Changing a minibinder against a DUF5615 domain-containing protein

The site on this bacterial DUF5615 domain-containing protein posed a mixed chemical problem. Nonpolar side chains needed covering, while beside them lay a strand edge and a loop whose backbone groups needed hydrogen-bond partners once water was displaced. The starting point was a 64-residue minibinder. All structures here were computed, and every binding outcome was inferred from them without any measurement.

Target sequence: MKLLLDENLSRRIIPQILDAYPDSSQIALLGMDSANDRQVWAYAQQNGYMLVTQDSDFNEMSVLYGHPPKVIWLKCGNQPKQMMRAIPP

Starting binder: SPHIEAARTIFKAMTGSENVTVKILSVERKREHGQNVLEIDIELTSEHGNIMDALIREAVPDSQ

The predicted pose of the binder on its target:
């Protein structure tokens, strides 16, 4: 399985997970930083990615449109201050 | 579940941690697009005290 991280997740995560999830990437690394949510959705669907996001919009799209792609929604609302510092903007 | 493990792996990278505890907060069965879907809320906790919730959705057999 391979993961596609949305633009709100640091692309620096990718080198740390490639051993477990080969071919994983992030929106900016794919040059898709100007893509809208529908374009990102279609790309993940066409290329067999699982979407990892901090935004409820992709979760809502999953409810409306079904699978694929599967979505993991990371809910950041109650994060400790330390976690926000561990991933540079 | 391979989806929960993916969430754990991402959280390890985000926090620089070696150990992440997963706590299942809730499980809800839904019927979507001709499939049974489990919607699973989890809490991820690192040994550093970082906490994050995640929502995992996975398809299950019709017998459940």

In the starting model, the binder's first helix lay across target Leu3, Ile13, Ile17, Tyr21 and Val52. Its third strand paired with the target backbone at Trp73 and Lys75, and binder His33 reached from a loop to target residues Val63 through Gly66. Each mutant was made from, and compared with, the best design so far, which I call the reference.

The Gly49→Leu + Ile56→Phe mutant, set against the starting design, was predicted to be a far weaker binder. Both positions were on the third strand, where Gly49 had grazed target Pro80 and Ile56 had rested on target Ile72. The mutant could not be placed reliably, so there were no new contacts to interpret. Added bulk or the loss of glycine's backbone freedom may have disturbed the strand. The starting design remained the reference.

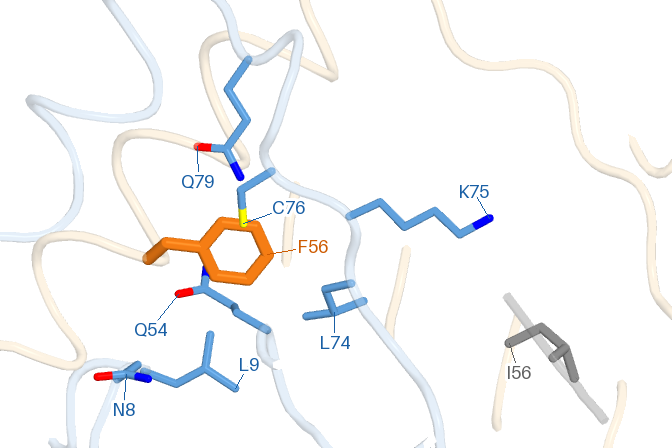
Ile56→Phe is shown laid onto the earlier design's pose, with the old side chain gray, the new one orange, and target residues including Gln54, Leu74 and Lys75 blue. These views use one predicted model apiece and draw its polar contacts as dashes; the text follows the consensus of the predictions, so the two can differ.

Glu43→Arg + Ile56→Met rendered the binder more potent in the prediction, and this mutant became the reference. Met56 lay against target Ile72 as isoleucine had, while position 43, on the second strand, had no lasting target contact before or after. A flexible, unbranched methionine might fit that nonpolar surface more easily, but the contacts neither explained the gain nor showed which change produced it.

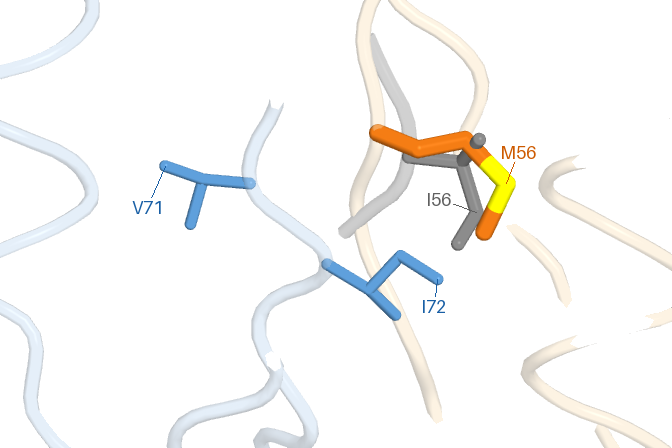
Ile56→Met is shown beside target Val71 and Ile72.

As a variant of the new reference, Phe11→Met + Arg57→Lys was a far weaker predicted binder and was dropped. Arg57, on the third strand, had hydrogen-bonded to target Asn59 and leaned on target His67, whereas Phe11 in the helix had no persistent target contact. No dependable arrangement of the mutant complex emerged. Lysine keeps the charge but lacks arginine's flat guanidinium group, which may have mattered, although replacing Phe11 could also have unsettled the binder's own fold.

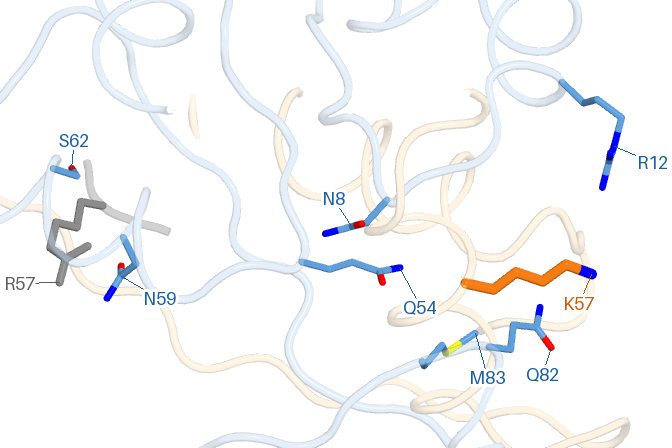
Arg57→Lys is laid onto the earlier design's pose, with target Gln54, Asn59 and Ser62 among the residues drawn.

My reading of the prediction for Ile10→Tyr + Asp41→Glu + Met52→Tyr was that it weakened binding, so the reference stood. Ile10 had touched target Leu3 and Val52; the tyrosine left Leu3 and spread over target Leu5, Leu9, Ile13, Val52 and Leu74. Tyr52 kept target Leu74, exchanged Cys76 for Met83 and hydrogen-bonded to target Gln54. Glu41 preserved the salt bridge to target Lys75. The broader contact brought no benefit, perhaps because large rings with polar tips were costly to bury there.

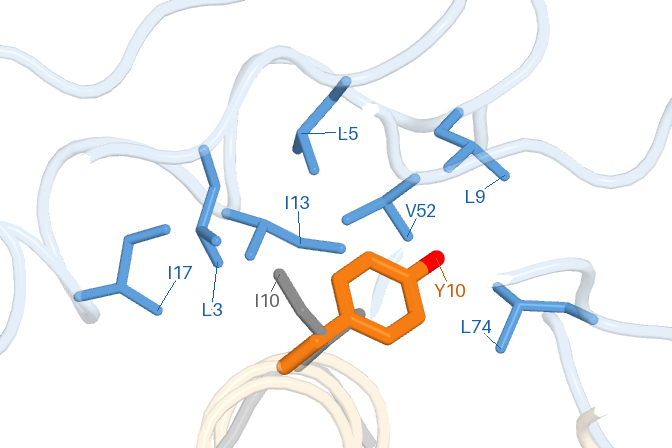
Ile10→Tyr is shown among target Leu3, Leu5, Leu9, Ile13, Ile17, Val52 and Leu74.

The Thr9→Leu + Ile10→Met + Arg57→Glu mutant was computed to bind far more weakly than the reference and was set aside. Thr9 had covered target Ile17 and Tyr21, Ile10 had met target Leu3 and Val52, and Arg57 had engaged target Asn59 and His67. The mutant's placement was too uncertain to say what replaced these contacts. Reversing the charge at 57 was the most drastic step chemically, but its effect could not be separated from the helix changes.

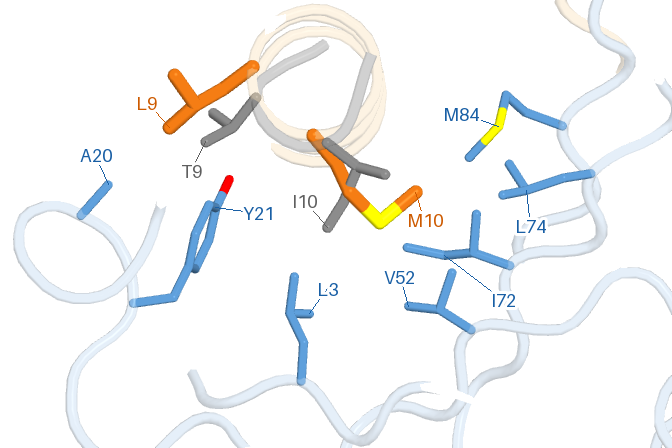
Ile10→Met and Thr9→Leu are shown with target residues including Leu3, Ala20, Tyr21 and Val52.

Ile10→Val + His33→Arg made the binder more potent as modelled, and both changes were carried forward. The smaller Val10 only brushed target Leu3, Ile13 and Leu74. His33 had hydrogen-bonded to the target backbone at Val63, Leu64 and Gly66; Arg33 bonded to the backbone of target Leu64 and Tyr65 and lay against both. Arginine is a good donor for exposed carbonyls, and valine may have let the helix settle more comfortably. Either could have supplied the gain.

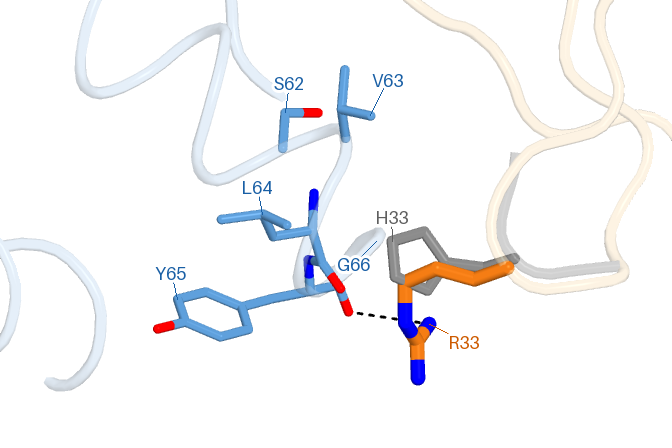
His33→Arg is shown beside the target segment from Ser62 to Gly66.

Built on that reference, Leu55→Val + Asp62→Pro was predicted to be about equally effective and was not kept. Val55 retained the backbone pairing with target Trp73 and the contacts with target Trp73 and Lys75, as suits a residue that favors strands. Loop position 62 held no steady contact in either form. Binder Arg33 shifted its hydrogen bonding to the backbone of target Val63 without evident consequence.

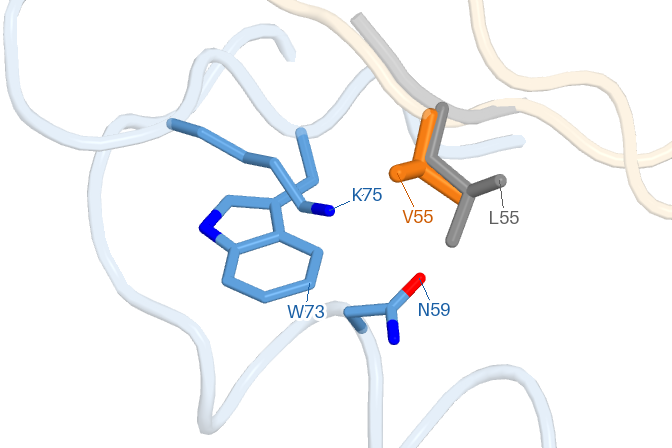
Leu55→Val is shown with target Asn59, Trp73 and Lys75.

For Arg33→Lys + Asp53→Phe + Arg57→Ala, I took the model to mean much weaker binding, and the reference stayed. Lys33 lost the hydrogen bonds and merely grazed target Leu64, while Ala57 gave up the bond to target Asn59. Phe53 lay on target Ile72 and Leu74, where Asp53 had paired with the backbone of target Lys75. The whole binder shifted: its Met52 now paired with Lys75, and its Leu55 lost the backbone bond to target Trp73. This looked like a slip in strand register, possibly encouraged by burial of the new ring.

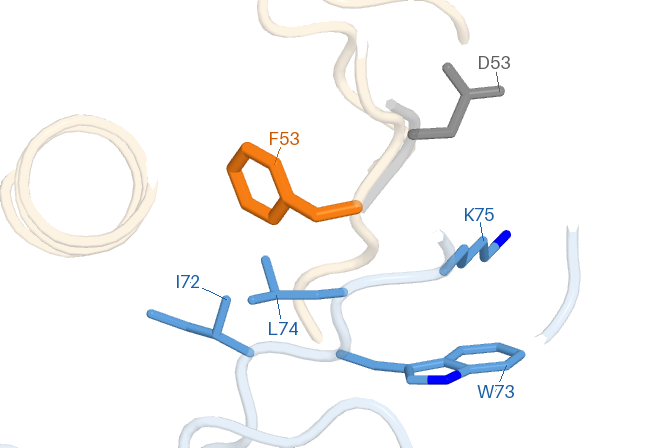
Asp53→Phe is shown along target Ile72, Trp73, Leu74 and Lys75.

The Met52→Arg + Ala54→Tyr mutant, compared with the reference, was a far weaker binder by prediction and went no further. Met52 had touched target Leu74 and Cys76, but arginine kept only Leu74. Tyr54 reached target Ile72 in addition to alanine's contact with Leu74. I suspect that a charge and a bulky ring were poorly accommodated around this nonpolar part of the target strand.

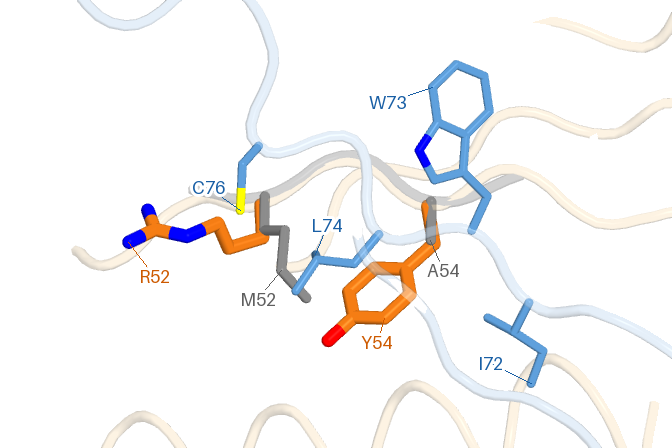
Ala54→Tyr and Met52→Arg are shown against target Ile72, Trp73, Leu74 and Cys76.

Met14→Arg + Arg33→Lys lowered the binder's predicted potency, leaving the reference in place. Met14, in the helix, had lain against target Leu9 and Ile13; arginine kept Ile13 but traded Leu9 for the polar target Asn78. Lys33 again made no hydrogen bonds and only skimmed target Val63, Leu64 and Tyr65. Poorer nonpolar cover and a looser loop were both plausible causes.

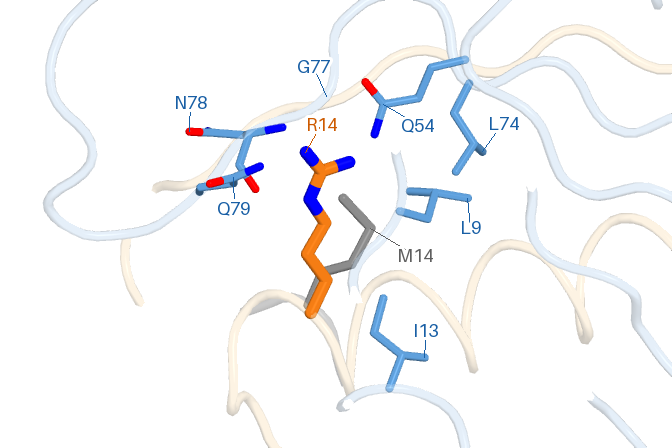
Met14→Arg is shown with target residues including Leu9, Ile13 and Asn78.

As a variant of the reference, Thr15→Ala + Asp41→Asn + Leu55→Val was computed to bind about as well and was not adopted. Helix position 15 had no regular target contact either way, and Val55 again preserved the pairing with target Trp73. Neutral Asn41 gave up the salt bridge to target Lys75 for a glancing touch. That suggested the bridge was worth little, as is common for ion pairs that compete with water.

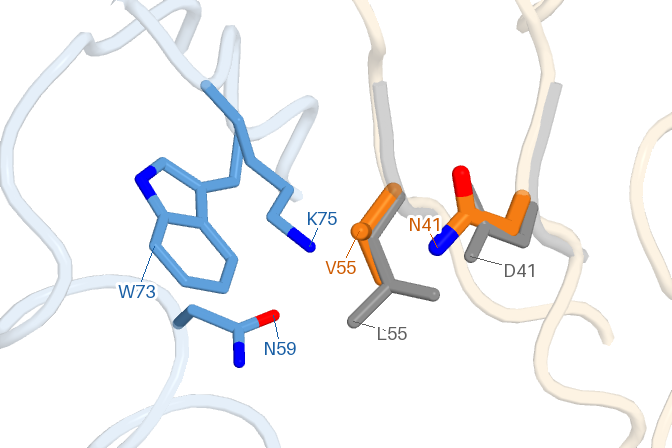
Leu55→Val and Asp41→Asn are shown near target Asn59, Trp73 and Lys75.

My judgment from the model was that His3→Pro + Leu55→Val + Glu58→Met strengthened binding, and it became the reference. His3 had touched target Met50 and Lys70; Pro3, at the start of the helix where proline is readily tolerated, touched target Met50 and Ile72. Met58 lay along target Lys70, whereas glutamate had found no stable partner, and Val55 kept leucine's contacts. Elsewhere, binder Gln35 engaged target Gly66 and His67, and binder Asp41 lost its salt bridge. Since Val55 had appeared in two neutral mutants, Pro3 and Met58 seemed the likelier contributors, though neither was isolated.

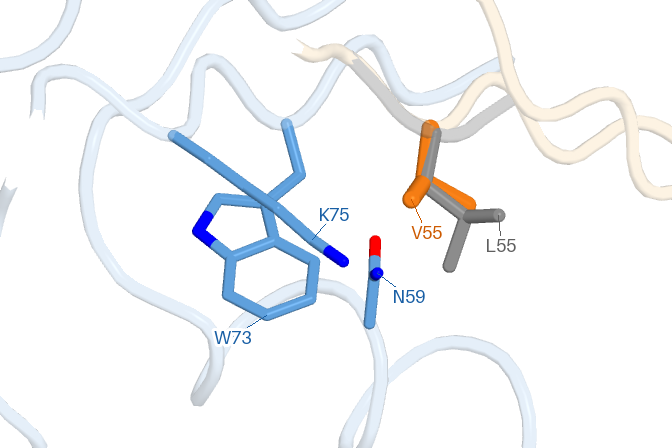
Leu55→Val is shown next to target Asn59, Trp73 and Lys75.

The Glu32→Asp + Arg57→Glu mutant, set against this reference, was expected to bind far more weakly and was discarded. Arg57 had rested on target Asn59, hydrogen-bonded to target Ser62 and paired with the backbone of target Val71. Glu57 did none of this and only grazed target His67. Asp32, on the first strand, also brushed His67, replacing a faint contact with target Val63. A shorter, acidic residue at 57 apparently could not hold that end of the strand, although the change at 32 may have contributed.

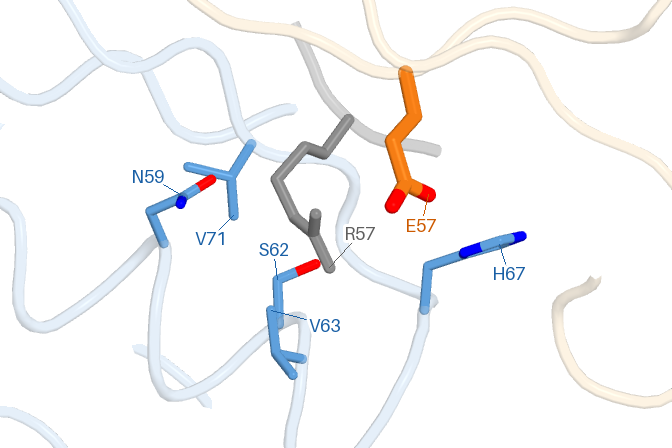
Arg57→Glu is shown with target Asn59, Ser62, Val63, His67 and Val71.

Pro3→Ile + Ala13→Gln + Arg57→Gln left the binder far less potent in the calculation, and the reference held. Ile3 still met target Met50 and Ile72, and Gln13 still met target Ile13 and Gln16. Gln57, however, lay on target His67 and lost arginine's links to target Asn59, Ser62 and Val71. The contacts therefore pointed mainly to position 57, suggesting that a neutral hydrogen-bonding side chain was not enough there.

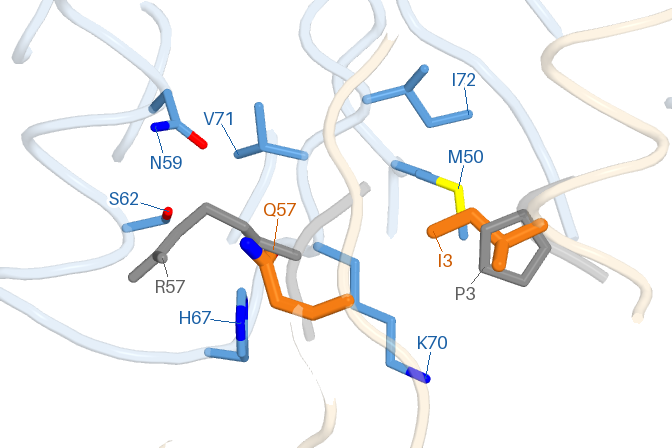
Arg57→Gln and Pro3→Ile are shown with target residues including Met50, Asn59, Ser62, His67 and Ile72.

Made from the same reference, Glu5→Asp + Ala7→Lys was a far weaker binder in the prediction and was not retained. Both helix residues had made only light contact, Glu5 with target Tyr21 and Ala7 with target Ile72, and the mutant gave no trustworthy binding geometry. A lightly touching alanine may still have had no room for a long, charged replacement. Aspartate is also a poorer helix former than glutamate.

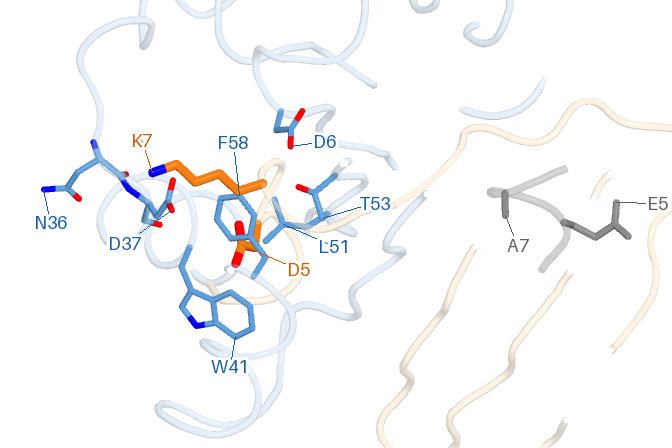
Ala7→Lys and Glu5→Asp are laid onto the earlier design's pose, with target Asp6, Trp41, Leu51 and Phe58 among the residues drawn.

I read Thr9→Ser + Arg33→Met as leaving predicted binding about unchanged, and the reference was kept. Ser9 made lighter contact than threonine with target Ile17 and Tyr21. Met33 still rested on target Leu64 but lost the hydrogen bond to its backbone, along with the contacts to target Val63 and Tyr65. Hydrogen bonding from position 33 thus seemed dispensable in this background, a caution against blaming the earlier losses on Lys33 alone.

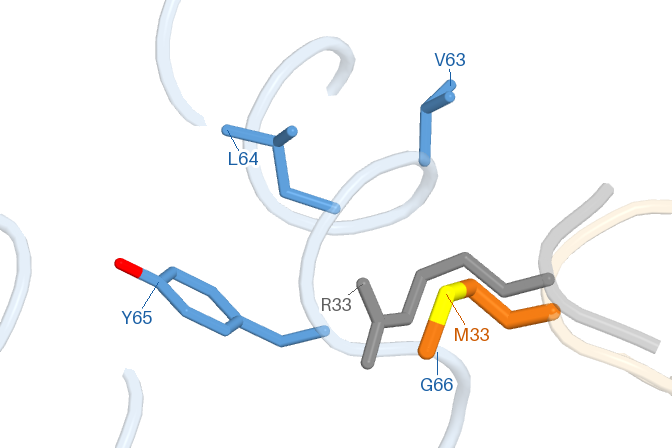
Arg33→Met is shown beside target Val63, Leu64, Tyr65 and Gly66.

The Glu32→Pro + Val37→Gly mutant was modelled as a far weaker binder than the reference and was dropped. Pro32 made fuller contact with target Val63 than glutamate had, but Gly37, on the second strand, lost valine's contact with target His67. Binder Gln35 also ceased to lie against His67, and binder Arg57 lost target Asn59 and Ser62. Proline and glycine both tend to destabilize sheets, so the damage may have spread through the strands supporting these residues.

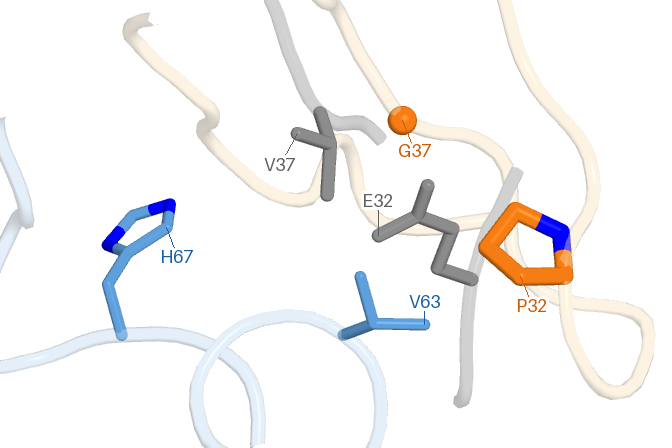
Glu32→Pro and Val37→Gly are shown with target Val63 and His67.

Thr9→Leu + Glu18→Asp + Ser63→Asn made the binder neither appreciably more nor less potent in the prediction, so the reference was unchanged. Leu9 kept target Tyr21 but lost target Ile17, and loop positions 18 and 63 had no lasting target contact before or after. Leucine's acceptability here suggested that the earlier Leu9 mutant had suffered more from its changes at 10 or 57.

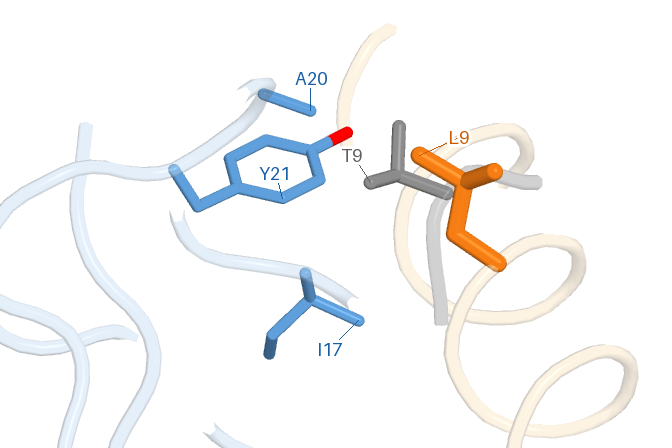
Thr9→Leu is shown against target Ile17, Ala20 and Tyr21.

The best design overall was the one reached with His3→Pro + Leu55→Val + Glu58→Met, which also carried Glu43→Arg + Ile56→Met and Ile10→Val + His33→Arg. It was predicted to bind far better than the start, with a confidently modelled interface.

Final binder: SPPIEAARTVFKAMTGSENVTVKILSVERKRERGQNVLEIDIRLTSEHGNIMDAVMRMAVPDSQ

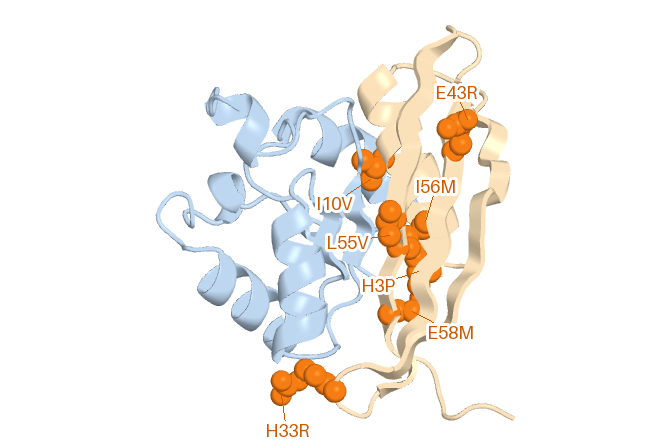
The whole final complex is shown with the target pale blue, the binder pale orange and the side chains that differ from the start as orange spheres.

Against this target, the predictions favored a binder strand paired with the target backbone at Val71, Trp73 and Lys75, through binder positions 57, 55 and 53. Around that pairing they favored small or flexible nonpolar side chains: Met52 and Ala54 over target Leu74, leucine or valine at 55 beside target Trp73, Met56 on target Ile72 and Met58 along target Lys70. Arg57, reaching target Asn59 and Ser62, looked the most important to keep. Every mutant that replaced it fared far worse, although each also carried other changes.

In the helix, the predictions favored modest, mostly nonpolar residues, with Pro3, Ala6, Ala7, Val10, Ala13 and Met14 facing the target's hydrophobic surface. Near target Leu64 to His67, they favored Gln35 and Val37 on an intact sheet, with arginine or methionine at binder position 33. Binder position 9 and the salt bridge from position 41 appeared forgiving. As far as combined changes could show, the things to avoid in the binder were aromatic rings at 10, 52, 53, 54 and 56, positive charges at 7, 14 and 52, and proline at 32 or glycine at 37 in the supporting strands.